Antibody variants against a histidine kinase

The target is a histidine kinase, with the sequence: MNTNKKNIDLSVICDDHWDVVFDHLRLGFWELSIATGILRSTRSFKENFGYPPDGVLNYESVLGLILPEDLDHVQDEIELTVTREKNSYDVLYRIRRPDGKIRWIKADGILSQQDGESLKLIGTTLDVTDLKPS

The starting antibody Fv, numbered sequentially along each chain, is: VH: QVQLVQSGAEVKKPGASVKVSCKGSGYNVKMYFIHWVRQAPGQRLEWIGEIRVRDGVTKYNQKFKGRVTLTVDISASTAYMELSSLRSEDTAVYYCARARIFVRSNFDIWGQGTLVTVSS VL: DVVMTQSPLSLPVTPGEPASISCRSSQSLVTENGETRVNWYLQKPGQSPQLLIYGVPYRASGVPDRFSGSGSGTDFTLKISRVEAEDVGVYYCMQGTYYPYTFGQGTKVEIK

In silico complex, binder last:
Amino acid sequence: MNTNKKNIDLSVICDDHWDVVFDHLRLGFWELSIATGILRSTRSFKENFGYPPDGVLNYESVLGLILPEDLDHVQDEIELTVTREKNSYDVLYRIRRPDGKIRWIKADGILSQQDGESLKLIGTTLDVTDLKPS
Amino acid sequence: QVQLVQSGAEVKKPGASVKVSCKGSGYNVKMYFIHWVRQAPGQRLEWIGEIRVRDGVTKYNQKFKGRVTLTVDISASTAYMELSSLRSEDTAVYYCARARIFVRSNFDIWGQGTLVTVSS
Amino acid sequence: DVVMTQSPLSLPVTPGEPASISCRSSQSLVTENGETRVNWYLQKPGQSPQLLIYGVPYRASGVPDRFSGSGSGTDFTLKISRVEAEDVGVYYCMQGTYYPYTFGQGTKVEIK
């Protein structure tokens, strides 16, 4: 049994194609180091925020894109998850992309700590603007 | 309402110590750093140090060479700054300010300031 | 320590006019992950400082859009597109990239 495939074994379904599926869905992945605050993210994550897929998008830059009215709520929810006051991070918020367009972002995340590694918040983002009734 | 309320003004002699308090209210104090910043008359703001409220981890400006101690009492939602071996150059208004854990240099709410006067 | 140098140190303005404040650091403030932690604070007369701008261009909550920040590397600018009477006070830049955090000298903005 491969210990790196604990909850979901994607190899059962489709070897070597998961990045294609996730990119088709425009599903972004991210991780936030609790110790350093360094944000790492996938190409689709950056595209959800209107950045080039090979660009740099750090935590402060993401905060700067979030509409001011949503900003405290998003940060509060991250911190409640980090302190284990909530089991998971689950928010919907608005951003202003660099091109000026307003988009709705659905973000989900959980605390994760693998053997020998520091604590991280890991999760997904999806631009759900076209799914929202106006 | 989110606020930081500091203890009152102090007058001290050279060589004494001072302990300034900073009580937070209206927010979850464990989610923040408390920073201390001072402003001598006519001078720029000067960062003294920070404390992570949740666990008391500190970082100090080396200029103060172990004369400063930052502490926190979580149950009282209060941070403290103690400055020892006071000199006349330490006369200043001392501020506390908070910052979120992941944006630790963004001082978004400040206390009202505490004037500390060191004179012989 | 990183030295932050502001200019001008005094800036008299007429209401409705633009204002621009420069801040220069003694070394590059860009980290390897692309972060630049330069903030601007306003200290109105008799008040504590308040955060205006963080991370170079980002406005803090509740800050009007007439305030904008820009810059990179060692050169940073705060602009006020149309100064209002409530904008008087001392403006400070700060770097939060390297310990110890350091402030500029301040720029006193006053009417007339």

All structures and binding outcomes here are computed, and none is measured.

The first candidate is light Asn33Asp/Glu35Ser, in CDR-L1. Asn33 only grazes target Ile38, Val56 and Asn58, while Glu35 rests against Asn58. The modelled interaction gets much stronger, and this candidate replaces the start as the reference on which substitutions are made. Asp33 packs against target Ile38 and forms a backbone hydrogen bond with Asn58, while Ser35 skims target Asn58 and Glu60. A better-seated loop or the removal of an acid near Glu60 could be responsible.

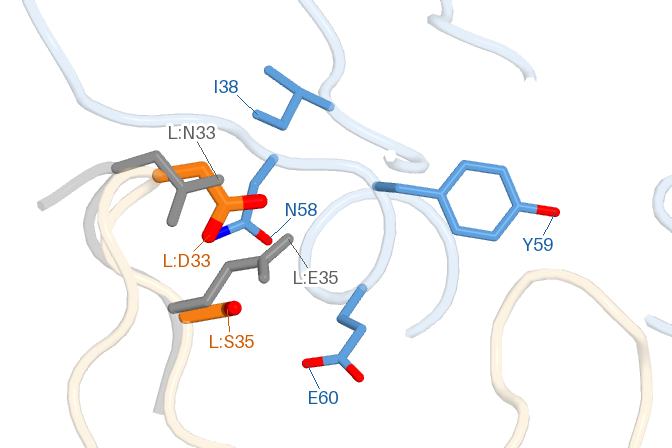
Light Asn33Asp/Glu35Ser, with old side chains in gray, new ones in orange, and target Ile38, Asn58, Tyr59 and Glu60 in blue. Throughout, dashed lines are the polar contacts of just the one model drawn; the description keeps to bonds found in a majority of the models.

Next comes heavy Met31Arg/Arg100Asn. Met31, in CDR-H1, lies against target Glu79 and Leu80. Arg100, in CDR-H3, forms salt bridges with Asp72, Asp76 and Glu79 along a target helix and leans on Gln75. The pair is predicted to be very harmful and is dropped. No reliable bound structure emerges, so losing the salt bridges is only a plausible cause.

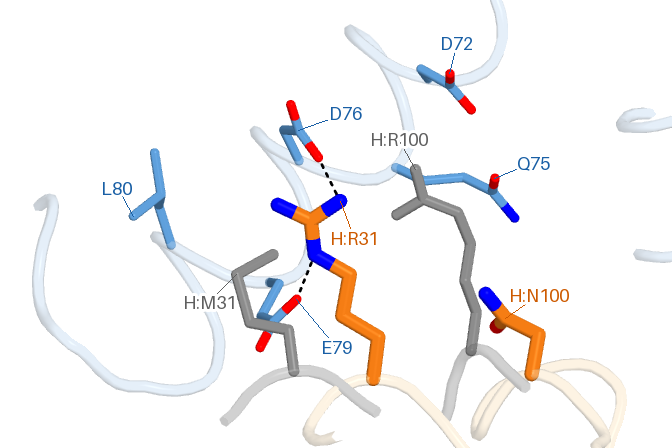
Heavy Met31Arg/Arg100Asn beside target Asp72, Gln75, Asp76, Glu79 and Leu80.

Heavy Arg54Met/light Ser61Ile alters a CDR-H2 arginine that brushes target Thr83 and a CDR-L2 serine with no lasting contact. The change is predicted to be harmless but no help, so the reference stands. Met54 finds no steady partner, and Ile61 just reaches target Leu71. Both positions seem peripheral here, although heavy Arg100 loses its bridge to target Asp72 and light Tyr58 its contact with target Glu60.

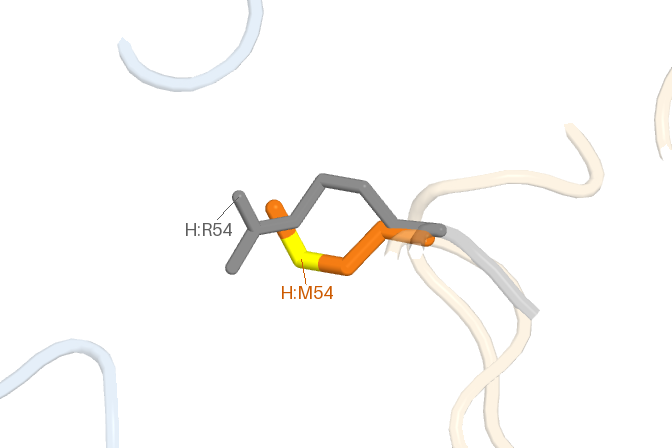
Heavy Arg54Met, with the old binder overlaid on the new pose and no target residue near enough to draw.

In heavy Met31Thr/Phe102Leu, the outgoing methionine touches target Glu79 and Leu80, and the CDR-H3 phenylalanine sits among target Leu32, Ile34, Tyr59, Ile78 and Val82. The modelled interaction gets stronger, and both substitutions are kept. Thr31 hydrogen-bonds to Glu79. Leu102 covers the same hydrophobic patch except Val82, which heavy Ile101 picks up. Light Asp33 gains a hydrogen bond to the backbone of target Leu39, but also approaches the like-charged Glu60. Either the new polar contacts or the repacking may explain the gain.

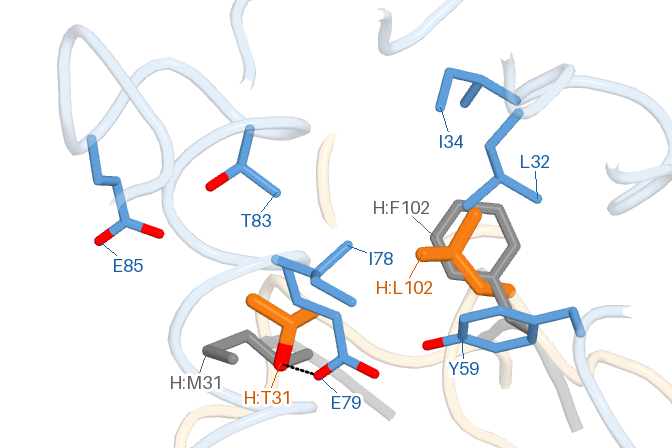
Heavy Met31Thr/Phe102Leu with target residues including Leu32, Ile34, Tyr59, Ile78 and Glu79.

Light Gly34Trp/Arg37Leu returns to CDR-L1. Gly34 lightly touches target Val56 and Asn58, while Arg37 hydrogen-bonds to the backbone of target Thr36 and Gly37 and forms a salt bridge with Glu60. The modelled interaction gets far weaker, leaving the reference in place. The complex cannot be modelled with confidence. A bulky tryptophan may crowd the loop, and leucine cannot make arginine's polar contacts, but this candidate does not separate those effects.

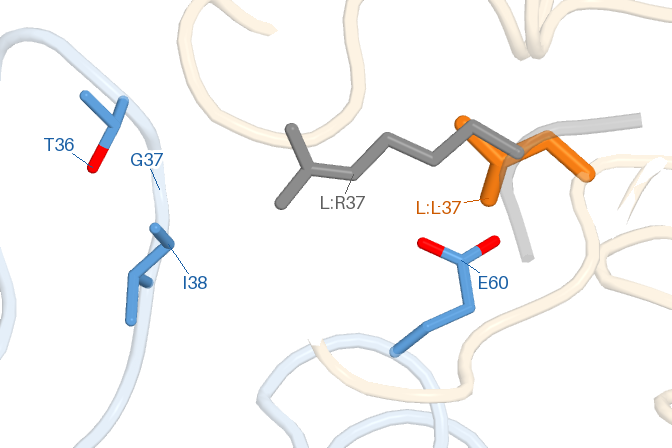
Light Arg37Leu near target Thr36, Gly37, Ile38 and Glu60.

Heavy Arg100Tyr changes only the arginine that bridges target Asp72, Asp76 and Glu79. It is predicted to be very harmful and is not retained. There is no trustworthy pose to inspect, but a rigid, neutral ring is probably a poor substitute for a flexible cation facing clustered acids.

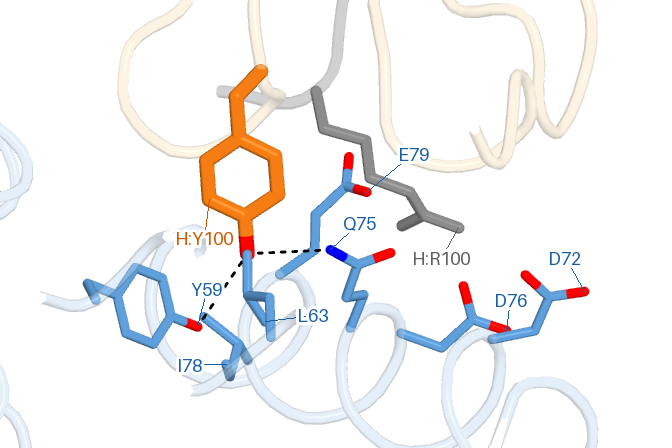
Heavy Arg100Tyr with target residues including Asp72, Gln75, Asp76 and Glu79.

Heavy Thr31Val/light Tyr58Phe removes a hydroxyl from each chain. Thr31 hydrogen-bonds to target Glu79, and Tyr58, in CDR-L2, lies against target Glu60, Ser61 and Gly64. The modelled interaction gets weaker, so neither substitution is kept. Both new side chains preserve the packing, but valine cannot make the hydrogen bond. That loss may contribute, though a role for the tyrosine hydroxyl cannot be excluded.

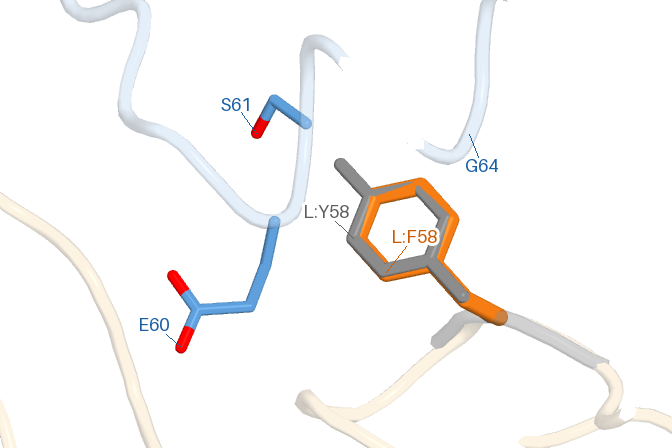
Light Tyr58Phe beside target Glu60, Ser61 and Gly64.

Heavy Arg54Tyr replaces an arginine that, in the current reference, touches target Thr83 and hydrogen-bonds to its backbone. The substitution is predicted to be helpful and joins the reference. Tyr54 packs against Thr83, perhaps offering a firmer surface than flexible arginine or methionine. Elsewhere, heavy Arg104 gains a hydrogen bond to the backbone of target Ile34, heavy Leu102 trades target Ile34 for Val82, and light Asp33 is no longer close to target Glu60. Heavy Thr31 loses its hydrogen bond, which suggests that bond is dispensable.

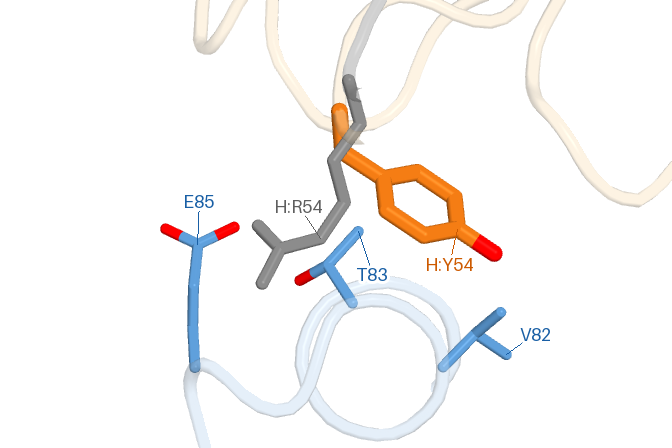
Heavy Arg54Tyr near target Val82, Thr83 and Glu85.

Light Arg37Tyr exchanges the arginine that holds target Glu60 and the backbone of Thr36 and Gly37. The modelled interaction is about unchanged, and the reference keeps its arginine. Tyr37 packs against Glu60, while heavy Asn106 and light Ser35 gain hydrogen bonds to target Glu60 and Asn58, respectively. These may offset the lost contacts, which include the backbone bond between light Asp33 and target Asn58.

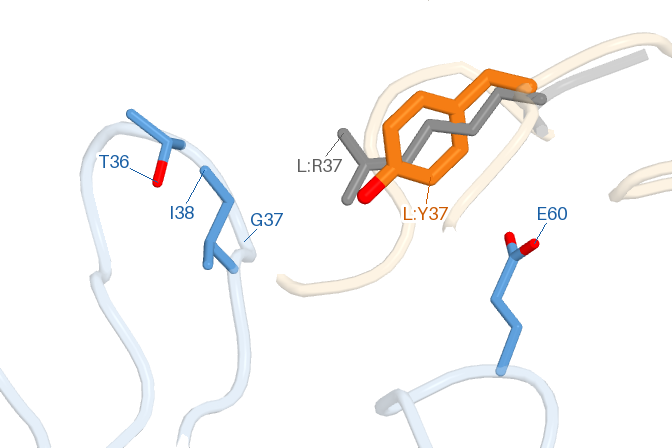
Light Arg37Tyr with target Thr36, Gly37, Ile38 and Glu60.

Heavy Arg100Gly/light Ser35Leu changes the arginine on the acidic helix and a serine resting on target Asn58. Predicted to be very harmful, the pair is set aside. Gly100 hardly reaches target Glu79, and Leu35 only skims target Thr36, Ile38 and Glu60. Light Asp33 also loses its hydrogen bonds to target Leu39 and Asn58, so the damage probably involves both loops.

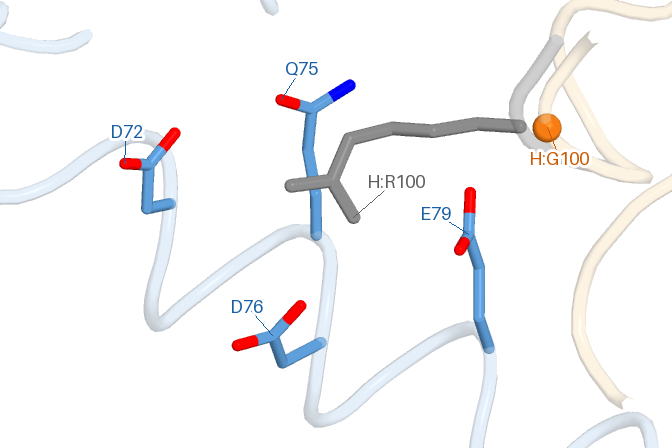
Heavy Arg100Gly opposite target Asp72, Gln75, Asp76 and Glu79.

Heavy Arg100Lys keeps a positive charge where arginine meets target Asp72, Asp76 and Glu79. The modelled interaction gets weaker, and arginine stays. Lys100 still packs against target Gln75 but bridges only Asp76. New backbone hydrogen bonds from heavy Ile101 and Leu102 to target Glu79 do not make up the difference. Arginine's broad guanidinium group can probably span neighbouring acids in a way that lysine's compact amine cannot.

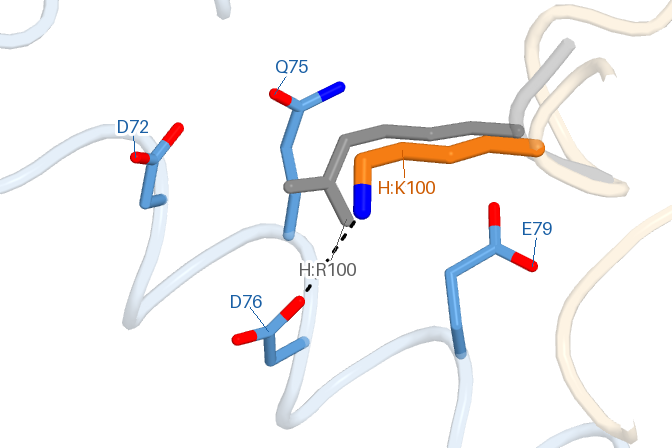
Heavy Arg100Lys beside target Asp72, Gln75, Asp76 and Glu79.

Heavy Arg100His/light Tyr54Ala alters the same salt-bridging arginine and a framework tyrosine with no stable target contact. The result is a far weaker modelled interaction, and the reference holds. No dependable pose is found. Histidine is shorter and mostly neutral, so it likely fails to engage the acids, while removing the tyrosine might unsettle nearby loops.

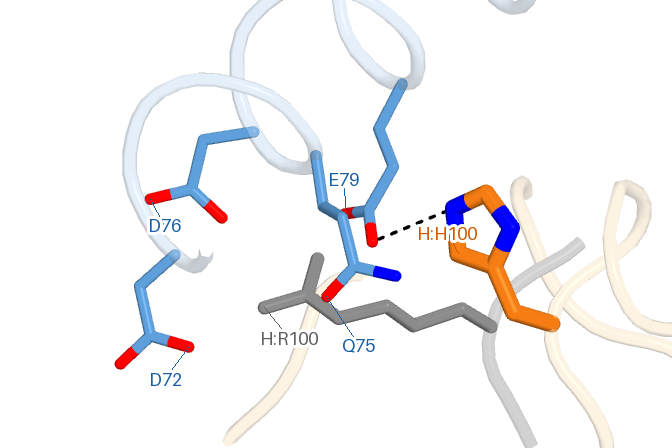
Heavy Arg100His near target Asp72, Gln75, Asp76 and Glu79.

Heavy Arg100Ser/Val103Tyr lies wholly in CDR-H3, where the arginine pairs with the acidic helix and the valine touches target Tyr59. This candidate is predicted to be very harmful and is discarded. Its placement on the target is uncertain. Serine presumably forfeits the salt bridges, and the larger residue at heavy 103 cannot be judged separately.

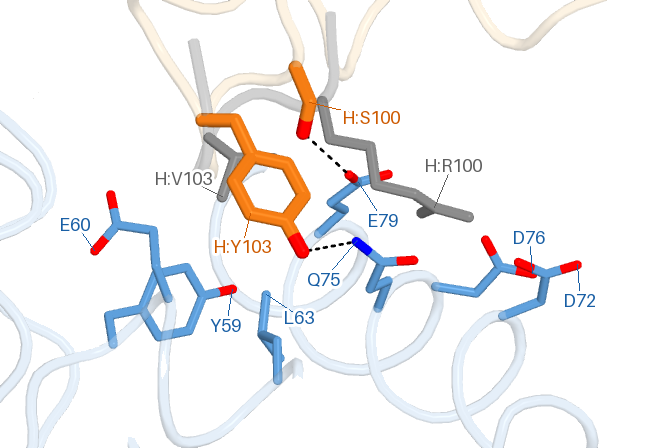
Heavy Arg100Ser/Val103Tyr with target residues including Tyr59, Glu60, Asp72, Asp76 and Glu79.

Heavy Arg100Leu/light Arg37His replaces the arginines paired with the target's acidic helix and Glu60, respectively. The modelled interaction gets weaker, and the reference is unchanged. Leu100 packs against target Glu79, His37 hydrogen-bonds to Glu60, and heavy Thr31 gains contact with target Leu80 and Thr83. These contacts may cushion the missing salt bridges, though they do not fully explain why this candidate suffers less than others lacking a charge at heavy 100.

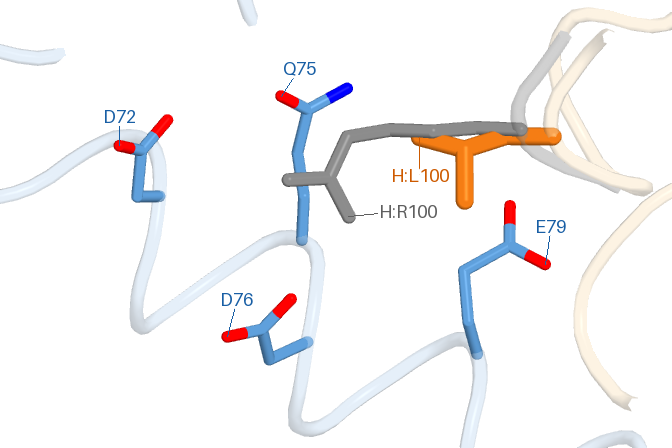
Heavy Arg100Leu opposite target Asp72, Gln75, Asp76 and Glu79.

The best design overall carries heavy Met31Thr/Arg54Tyr/Phe102Leu and light Asn33Asp/Glu35Ser. Its interface is confidently predicted, and its modelled interaction is far stronger than that of the start. Its sequence is: VH: QVQLVQSGAEVKKPGASVKVSCKGSGYNVKTYFIHWVRQAPGQRLEWIGEIRVYDGVTKYNQKFKGRVTLTVDISASTAYMELSSLRSEDTAVYYCARARILVRSNFDIWGQGTLVTVSS VL: DVVMTQSPLSLPVTPGEPASISCRSSQSLVTEDGSTRVNWYLQKPGQSPQLLIYGVPYRASGVPDRFSGSGSGTDFTLKISRVEAEDVGVYYCMQGTYYPYTFGQGTKVEIK

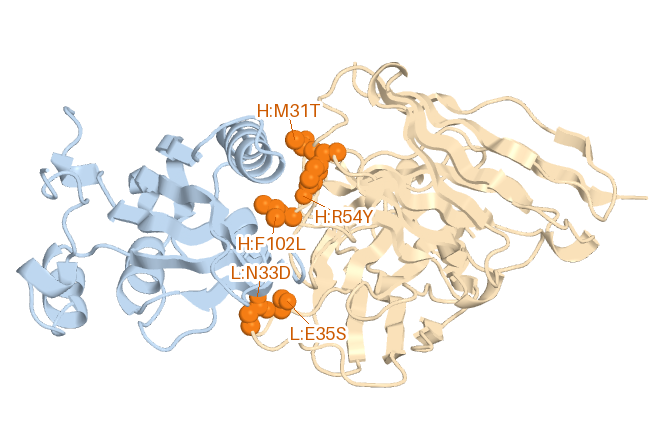
The whole final complex, with the target pale blue, the binder pale orange, and side chains that differ from the start as orange spheres.

Against this target, the predictions most clearly favor arginine at heavy 100, facing target Asp72, Asp76 and Glu79. Every candidate that replaces it fares worse, even with lysine. Beside it, they favor hydrophobic side chains at heavy 101 to 103, covering target Leu32, Tyr59, Ile78 and Val82. Tyrosine is preferred at heavy 54 against target Thr83, and threonine appears to suit heavy 31 beside target Glu79, though it is never tested alone.

On the light chain, the predictions favor Asp33 and Ser35 as a pair near target Ile38 and Asn58, with Tyr58 retained over target Glu60, Ser61 and Gly64. Light 37 accepts either arginine or tyrosine against target Glu60. Besides losing heavy Arg100, the changes to be wary of are bulky hydrophobic residues at light 34 and 35, although each appears only alongside another substitution that could explain the predicted harm.